# Side-chain changes in a nanobody against a YCII-related protein

A surface that mixes aromatic rings and prolines with polar side chains and exposed backbone poses a chemical problem: a binder must cover the nonpolar patches without leaving buried polar groups unpaired. The site considered here, formed from helices, strands and loops, belongs to a YCII-related domain-containing protein from Alphaproteobacteria, and the binder is a 118-residue nanobody. All structures and binding outcomes described here are computed, not measured.

Target, possibly one domain of the protein: MANFIIIYHAATSYPSSPEEGKANQAKWMQWTKDLGDAMINPGTPLGKSMMVSSDGVSETDTGLTGYTVVEAPDLDAAVEIAKGCPYLDMGAVEVAEMKSMGG

Starting nanobody: QVKLEESGGGLVQAGGSLRLSCAASGSLDVFIPVGWFRQAPGKEREFVADIKIRDGKTYYADSVKGRFTIYRDNYKNTVYLQMNSLKPEDTAVYYCNAVERFFGFYYWGQGTQVTVSS

Computed backbone of the complex, before any changes:
Amino acid sequence: MANFIIIYHAATSYPSSPEEGKANQAKWMQWTKDLGDAMINPGTPLGKSMMVSSDGVSETDTGLTGYTVVEAPDLDAAVEIAKGCPYLDMGAVEVAEMKSMGG
Amino acid sequence: QVKLEESGGGLVQAGGSLRLSCAASGSLDVFIPVGWFRQAPGKEREFVADIKIRDGKTYYADSVKGRFTIYRDNYKNTVYLQMNSLKPEDTAVYYCNAVERFFGFYYWGQGTQVTVSS
């Protein structure tokens, strides 16, 4: 078992009617229920982000809109969880293992 | 949690005016549109007007064009619906509505009653 971050990238579409909105919210409730204890951190939506480098600070739209942390046995399983994520109706998600730094 | 709170409803004579307010619990910047739907007894909820938060563009149902004006105050995180030349057919519960731009969630206020007497 390991932890995996699901990173939500900038949305390219949104629910366009109250009916689509209701269906979207139902999908989020169902996905959360299906994950149960595997949802380690439900995450938050993210606002404006700033890029900080040795060259300075700039405002950037890096495509970060939120995140969730899940537990899964391996990357393939975490990807299967992400395939069910309702965010896919709005944009892409990126899945990566949160590796231990221990030695 | 996002909360939308309506106020400004009431009883008014035909030809009169009311201004509805929808106060958001946080920044309006988290929404794509904020606007109003209404529901008369025995009827389906219908679109009235909205304003796109990013660019300020407004949209109106044909039945209210020229009589209703939607606008916002970003400092107060509030959207207003100025309703002029009110008619008995405008009688309804008016609901504030917003679509959250990160996950696409729809949010609704509790509703405020507008009653237009002849």
């Amino acid at each position: 078992m390991a932890n995996f971050i699901i990173i939500y990238h900038a949305a390219t579409s949104y629910p366009s009617s109250p009916e689509e909105g209701k269906a979207n919210q139902a999908k989020w409730m169902q996905w959360t229920k299906d994950l149960g204890d595997a949802m380690i951190n439900p995450g938050t939506p993210l606002g404006k982000s700033m890029m900080v480098s040795s060259d300075g600070v700039s405002e950037t739209d890096t495509g970060l809109t939120g995140y969730t942390v899940v537990e899964a046995p391996d990357l393939d399983a975490a990807v299967e969880i992400a395939k069910g994520c309702p965010y896919l109706d709005m944009g892409a998600v990126e899945v990566a293992e949160m590796k231990s730094m221990g030695g | 949690q996002v909360k939308l709170e309506e106020s400004g409803g009431g009883l008014v004579q035909a030809g009169g005016s009311l201004r509805l307010s929808c106060a958001a619990s946080g920044s309006l910047d988290v929404f794509i549109p904020v606007g109003w739907f209404r529901q008369a007894p025995g009827k389906e909820r219908e679109f009235v007007a909205d304003i796109k938060i990013r660019d300020g563009k407004t949209y109106y149902a044909d039945s209210v064009k020229g009589r209703f004006t939607i606008y916002r105050d970003n400092y107060k995180n509030t959207v207003y619906l100025q309703m002029n030349s009110l008619k008995p057919e405008d009688t309804a519960v008016y609901y504030c509505n917003a679509v959250e731009r990160f996950f696409g969630f729809y949010y609704w206020g509790q509703g405020t009653q507008v009653t237009v007497s002849s």

Residues are numbered sequentially along each chain, not by an antibody scheme. Each step applies mutations to the parent, the best design up to that point. Mutated residues always belong to the binder, whose binding loops are CDR1, CDR2 and CDR3.

## Step 1: I32→K and F103→Y

I32 in CDR1 rests on target Y14, while F103 in CDR3 touches target Y8 and W28 and hydrogen-bonds through its backbone to N24. With both mutations in place, predicted binding is weaker than for the parent, which is retained. No reliable pose emerges. Either the charge or the hydroxyl might disturb a nonpolar contact.

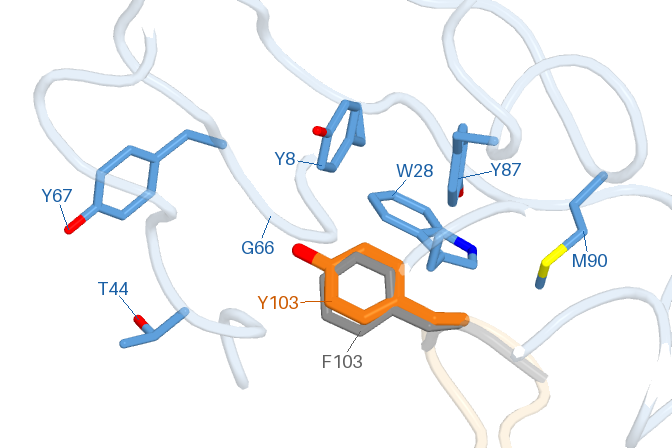
F103→Y near target Y8, W28 and Y87, with the old side chain gray, the new one orange and target residues blue. Only one of the repeated predictions is pictured each time, with dashes for its possible hydrogen bonds; the discussion ignores those that don't recur across predictions.

## Step 2: F102→M and G104→P

In CDR3, F102 lies against target P45, L46 and T65, and G104 grazes P15, N24 and M90. The pair brings a large predicted loss in affinity and is discarded. The binder's placement becomes uncertain. Proline restricts the backbone and lacks an amide hydrogen, so it may distort the loop.

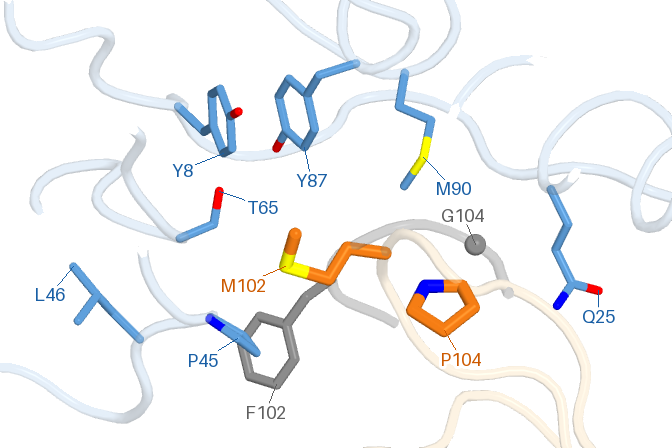
F102→M and G104→P laid onto the parent's pose, near target P45, L46, T65 and M90.

## Step 3: R101→K and F102→M

R101 in CDR3 only brushes target Y14 and M90, while F102 covers P45, L46 and T65. Given these mutations, the binder is expected to bind far better, and it becomes the parent. K101 hydrogen-bonds to the backbone of target L46 and touches T65, and M102 reaches Y8, T44, P45 and G66. Binder D29 gains contacts with target G47 and K48, and binder E100 with target P45. Flexible methionine may fit the strand surface better than a rigid ring, although its contribution cannot be separated from lysine's.

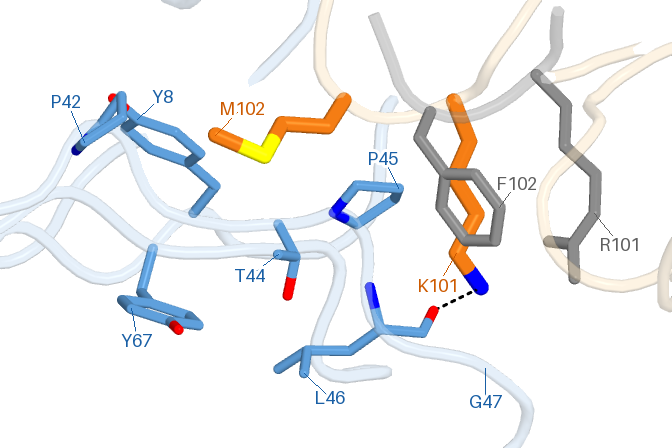
F102→M and R101→K among target Y8, T44, P45 and L46.

## Step 4: G104→W and F105→P

G104 makes only slight contact, whereas its CDR3 neighbor F105 sits on target Q25 and W28. Next to the parent, this variant is predicted to bind far worse and is dropped. It has no dependable pose, plausibly because it crowds one position while removing an aromatic contact from the next.

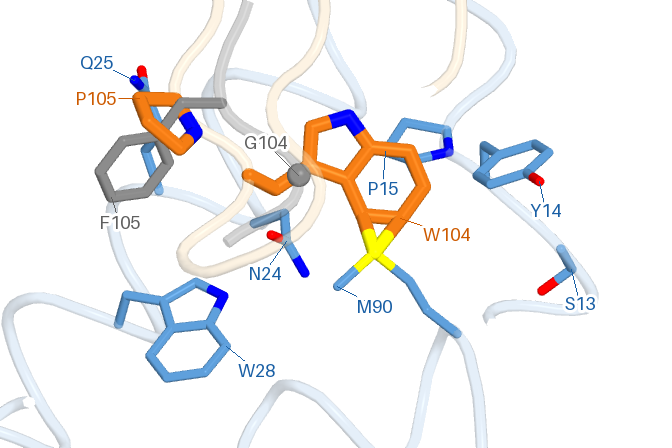
G104→W and F105→P beside target P15, N24, Q25 and W28.

## Step 5: E100→M and K101→F

In CDR3, E100 touches target P45, and K101 meets T65 and bonds to the L46 backbone. Predicted binding falls sharply after these mutations, so the parent stands. No convincing pose is found, but phenylalanine's side chain cannot donate lysine's hydrogen bond, which may contribute.

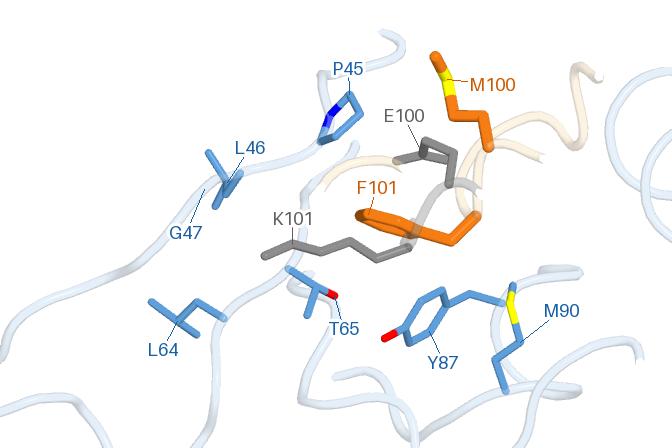
K101→F and E100→M near target P45, L46 and T65.

## Step 6: E100→D and F103→G

E100 contacts target P45, while F103 lies on W28 and makes backbone hydrogen bonds to N24 and W28. In the model, this form performs far worse than the parent and is set aside. Its pose is unresolved. Glycine removes the side chain covering target W28 and may loosen the loop.

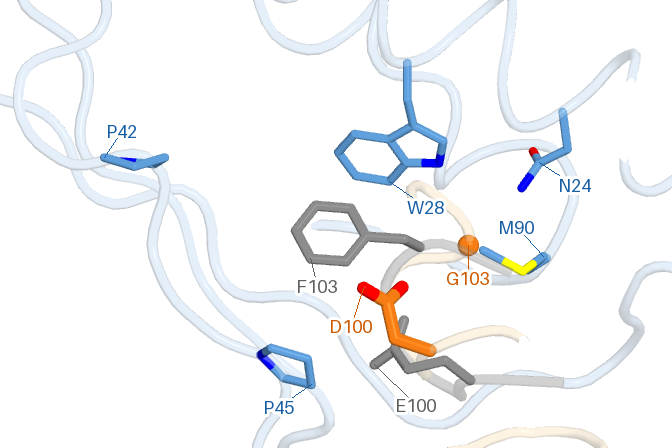
F103→G and E100→D near target N24, W28 and P45.

## Step 7: E100→D and Y106→W

E100 touches target P45. Y106 in CDR3 spans target P15, S17, P18 and G21, bonding to the backbone of P15 and S17. With these mutations, predicted binding is stronger, and the variant becomes the parent. W106 keeps the P15 bond, loses the S17 bond and adds contact with S16, while D100 merely grazes M90. Binder V30 now meets target P45, and binder K52 loses a hydrogen bond to target Y14. The broader indole probably suits this proline-rich stretch. Aspartate's presence here also points to glycine as the likelier liability in step 6.

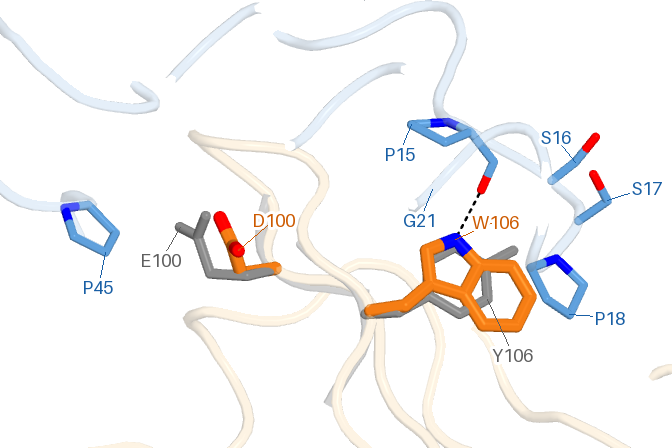
Y106→W and E100→D with target P15, S16, S17, P18, G21 and P45.

## Step 8: P33→V and F103→R

P33 in CDR1 touches target Y14, and F103 covers W28 while its backbone bonds to N24 and W28. The variant shows a computed gain in affinity and is carried forward. V33 and R103 keep the same partners, and binder framework residue F37 gains contact with target P18. Arginine can lay its chain and cationic tip against an indole, but the contacts do not establish which mutation helps.

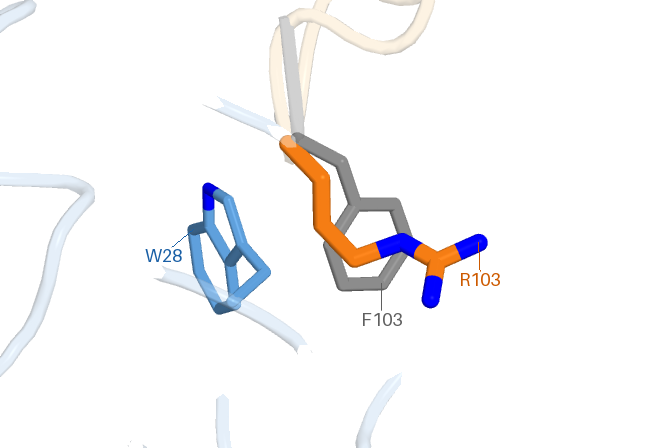
F103→R against target W28.

## Step 9: D29→E and R54→Y

D29 in CDR1 touches target G47 and bonds to the K48 backbone, and R54 in CDR2 forms a salt bridge with target D61. So mutated, the binder will likely bind about as well as the parent, which is kept. E29 only skims target G47 and K48, and Y54 skims E59. The lost polar contacts seem to add little, perhaps because water competes for them.

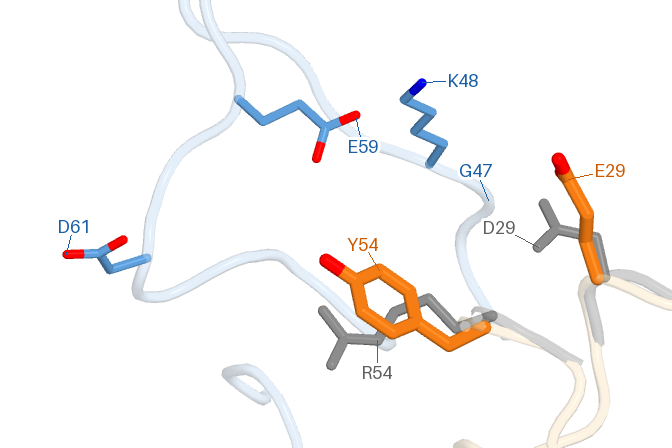
D29→E and R54→Y near target G47, K48, E59 and D61.

## Step 10: M102→T and W106→S

M102 contacts target Y8, G43 through P45, and G66, while W106 covers P15 through P18 and G21. This variant binds far worse in the prediction and is rejected. T102 retains target Y8 and P45 and bonds to the T65 backbone, but S106 makes no lasting contact. One new hydrogen bond apparently cannot repay so much lost packing.

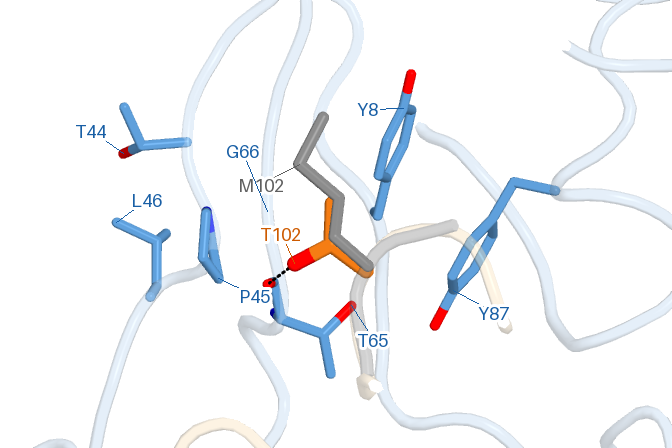
M102→T beside target Y8, P45, T65 and G66.

## Step 11: D100→R and F105→R

D100 grazes target M90, and F105 rests on Q25 and W28. Modelled binding is greatly reduced, leaving the parent in place. R100 reaches target P45, but R105 only brushes N24 and Q25. Binder F37 leaves target P18, and binder G104 loses its backbone bond to target N24. Losing the ring, or crowding positive charges into CDR3, could be responsible.

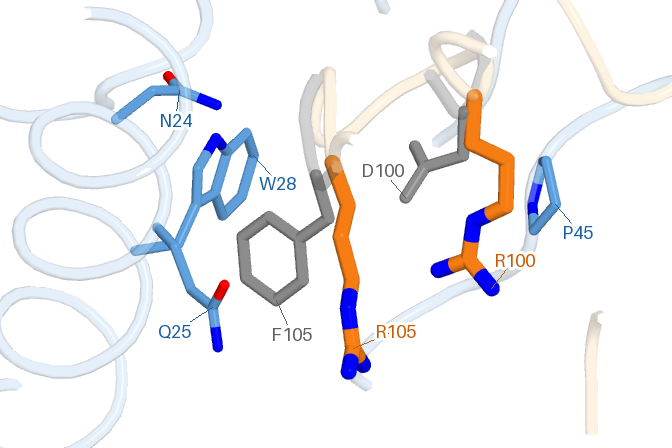
F105→R and D100→R near target N24, Q25, W28 and P45.

## Step 12: V99→R and D100→E

V99 in CDR3 sits against target Y14, while D100 lightly touches M90. This form is predicted to perform far worse than the parent and is not kept. R99 scarcely reaches target P15, E100 skims P45, and binder V33 and K52 both leave target Y14. Since earlier parents carried E100, the long, charged R99 is the likelier cause.

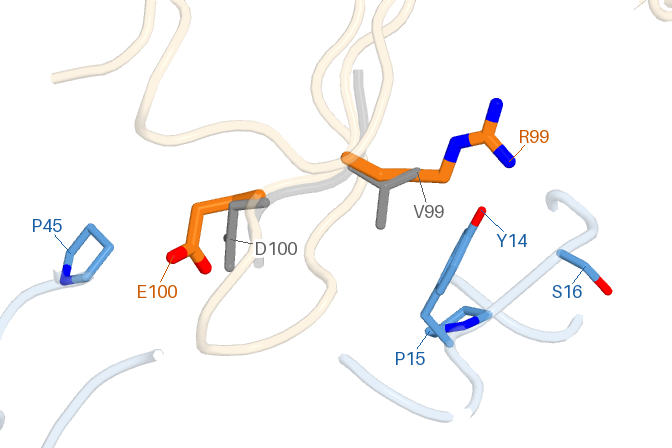
V99→R and D100→E near target Y14, P15 and P45.

## Step 13: V30→L and R103→K

V30 in CDR1 touches target P45, and R103 lies on W28 with backbone bonds to N24 and W28. With both replaced, predicted binding is about the same, and the parent remains. L30 and K103 preserve these contacts, as might be expected of similar side chains.

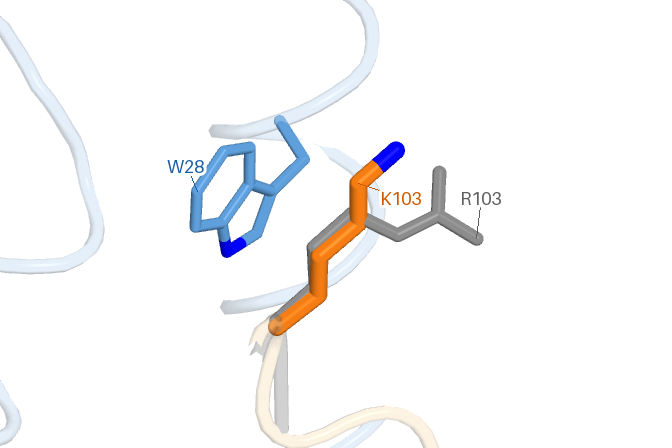
R103→K against target W28.

## Step 14: G104→A and F105→W

The G104 backbone bonds to target N24, and F105 contacts Q25 and W28. The variant shows a predicted loss in affinity and is discarded. Yet A104 keeps the bond and adds target P15 and M90, while W105 retains Q25 and W28. The contacts do not explain the loss, though extra bulk might strain the loop.

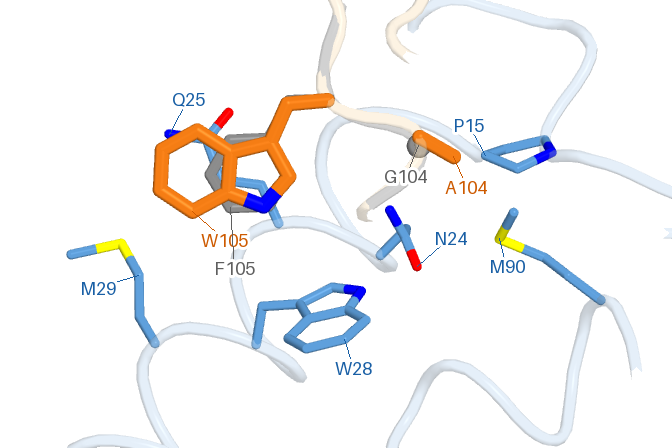
F105→W and G104→A among target P15, N24, Q25, W28 and M90.

## Step 15: V99→W and K101→V

V99 contacts target Y14, and K101 bonds to the L46 backbone. Given these mutations, the binder is expected to bind far worse, so the parent is unchanged. No trustworthy pose results. Tryptophan may be too large for valine's place, and V101 has no side-chain hydrogen-bond donor.

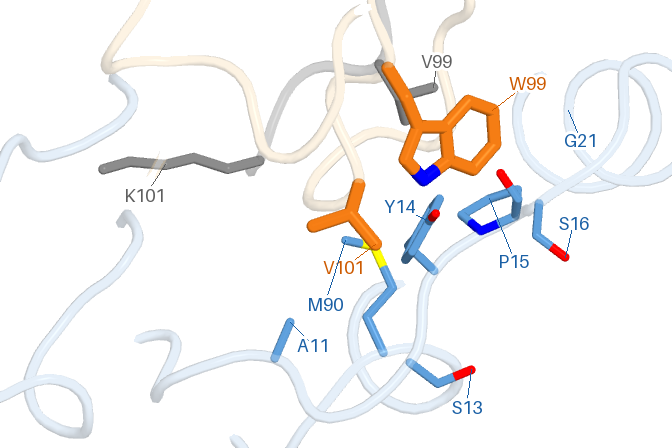
K101→V and V99→W laid onto the parent's pose, near target Y14, P15 and M90.

## Step 16: I32→Y and R103→S

I32 touches target Y14, while R103 covers W28 and bonds through its backbone to N24 and W28. This variant is predicted to bind worse and is dropped. Both new residues keep those partners, but binder K101 gains packing and a backbone bond with target Y14 as binder V33 and K52 lose contact. The larger ring may rearrange this cluster, and serine presumably covers less of target W28.

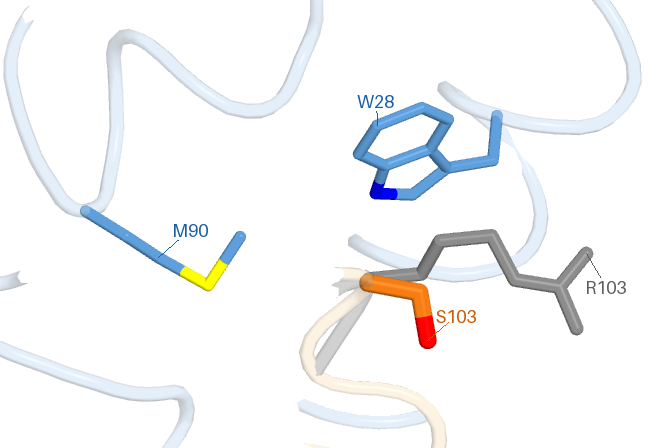
R103→S near target W28 and M90.

## Step 17: I32→W and M102→V

I32 rests on target Y14, and M102 spans Y8, G43 through P45, and G66. Computed binding is much reduced, and the parent is retained. W32 still meets target Y14, but binder K101 again takes over there from V33 and K52. V102 reaches only target Y8 and P45, suggesting that a short, branched side chain underfills the site.

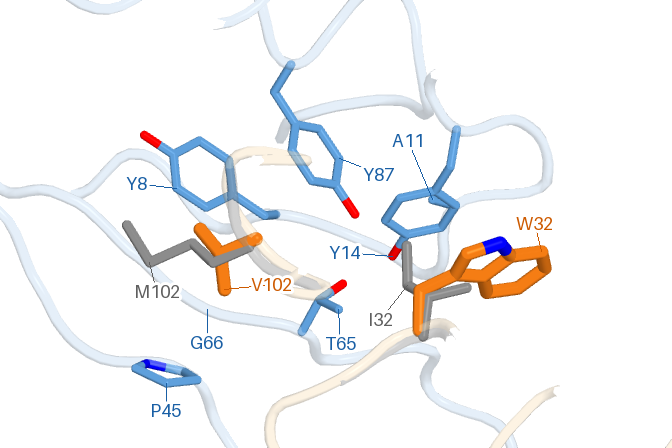
M102→V and I32→W among target Y8, Y14, P45 and G66.

## Step 18: K101→L and G104→F

K101 bonds to the target L46 backbone, and the G104 backbone bonds to N24. This form is predicted to perform far worse than the parent and is rejected. L101 touches target P45 without the hydrogen bond, while F104 keeps its bond and contacts A11, Y14, P15, Y87 and M90. Binder V33 and K52 leave target Y14, and binder W106 loses its bond to target P15. The new ring appears to gain contacts at its neighbors' expense.

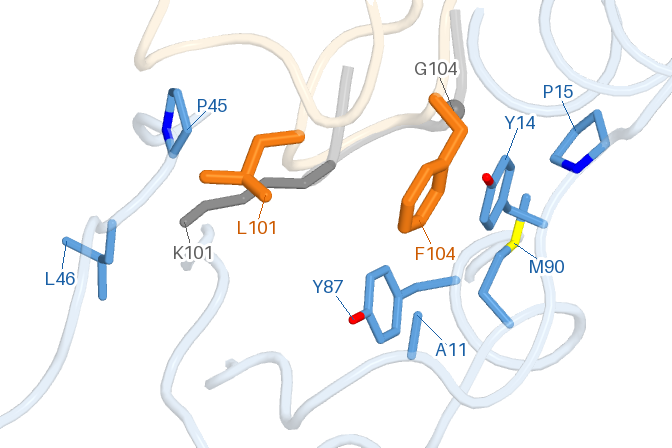
G104→F and K101→L among target Y14, P15, P45, L46, Y87 and M90.

## The resulting design

The best design comes from step 8 and carries P33→V, E100→D, R101→K, F102→M, F103→R and Y106→W. It is predicted to bind far better than the starting nanobody, with a confidently modelled interface.

Final sequence: QVKLEESGGGLVQAGGSLRLSCAASGSLDVFIVVGWFRQAPGKEREFVADIKIRDGKTYYADSVKGRFTIYRDNYKNTVYLQMNSLKPEDTAVYYCNAVDKMRGFWYWGQGTQVTVSS

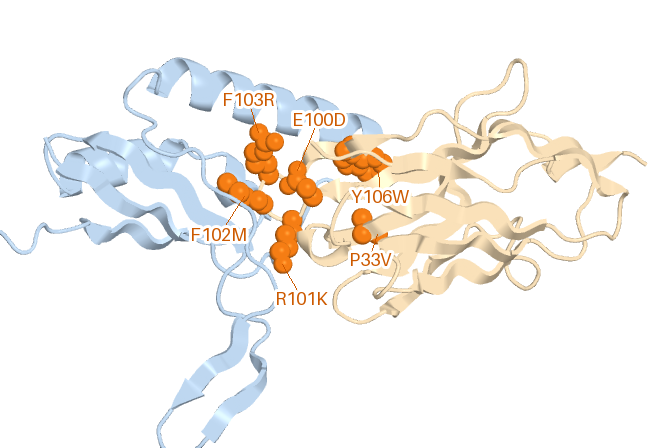
The final complex, with the target pale blue, the binder pale orange and side chains that differ from the start as orange spheres.

## What the target asks of a binder

The predictions favor an interface carried by CDR3, although paired mutations leave individual contributions uncertain. They favor lysine at binder position 101 to bond with the target L46 backbone, and flexible methionine at 102 to reach between target Y8 and P45. Position 103 does best with a long cationic side chain over target W28, followed by glycine at 104, phenylalanine at 105 against target Q25 and W28, and tryptophan at 106 along target P15 to G21.

Around target Y14, the predictions favor compact aliphatic residues at binder positions 32, 33 and 99, while framework F37 and W108 cover target P18. Binder positions 29, 30 and 54 appear more tolerant. The changes to avoid are bulk at 32 or 99, nonpolar residues at 101, shortened side chains at 102, 103 or 106, and replacement of G104 or F105. Added contacts offer no predicted benefit here when they displace those already made.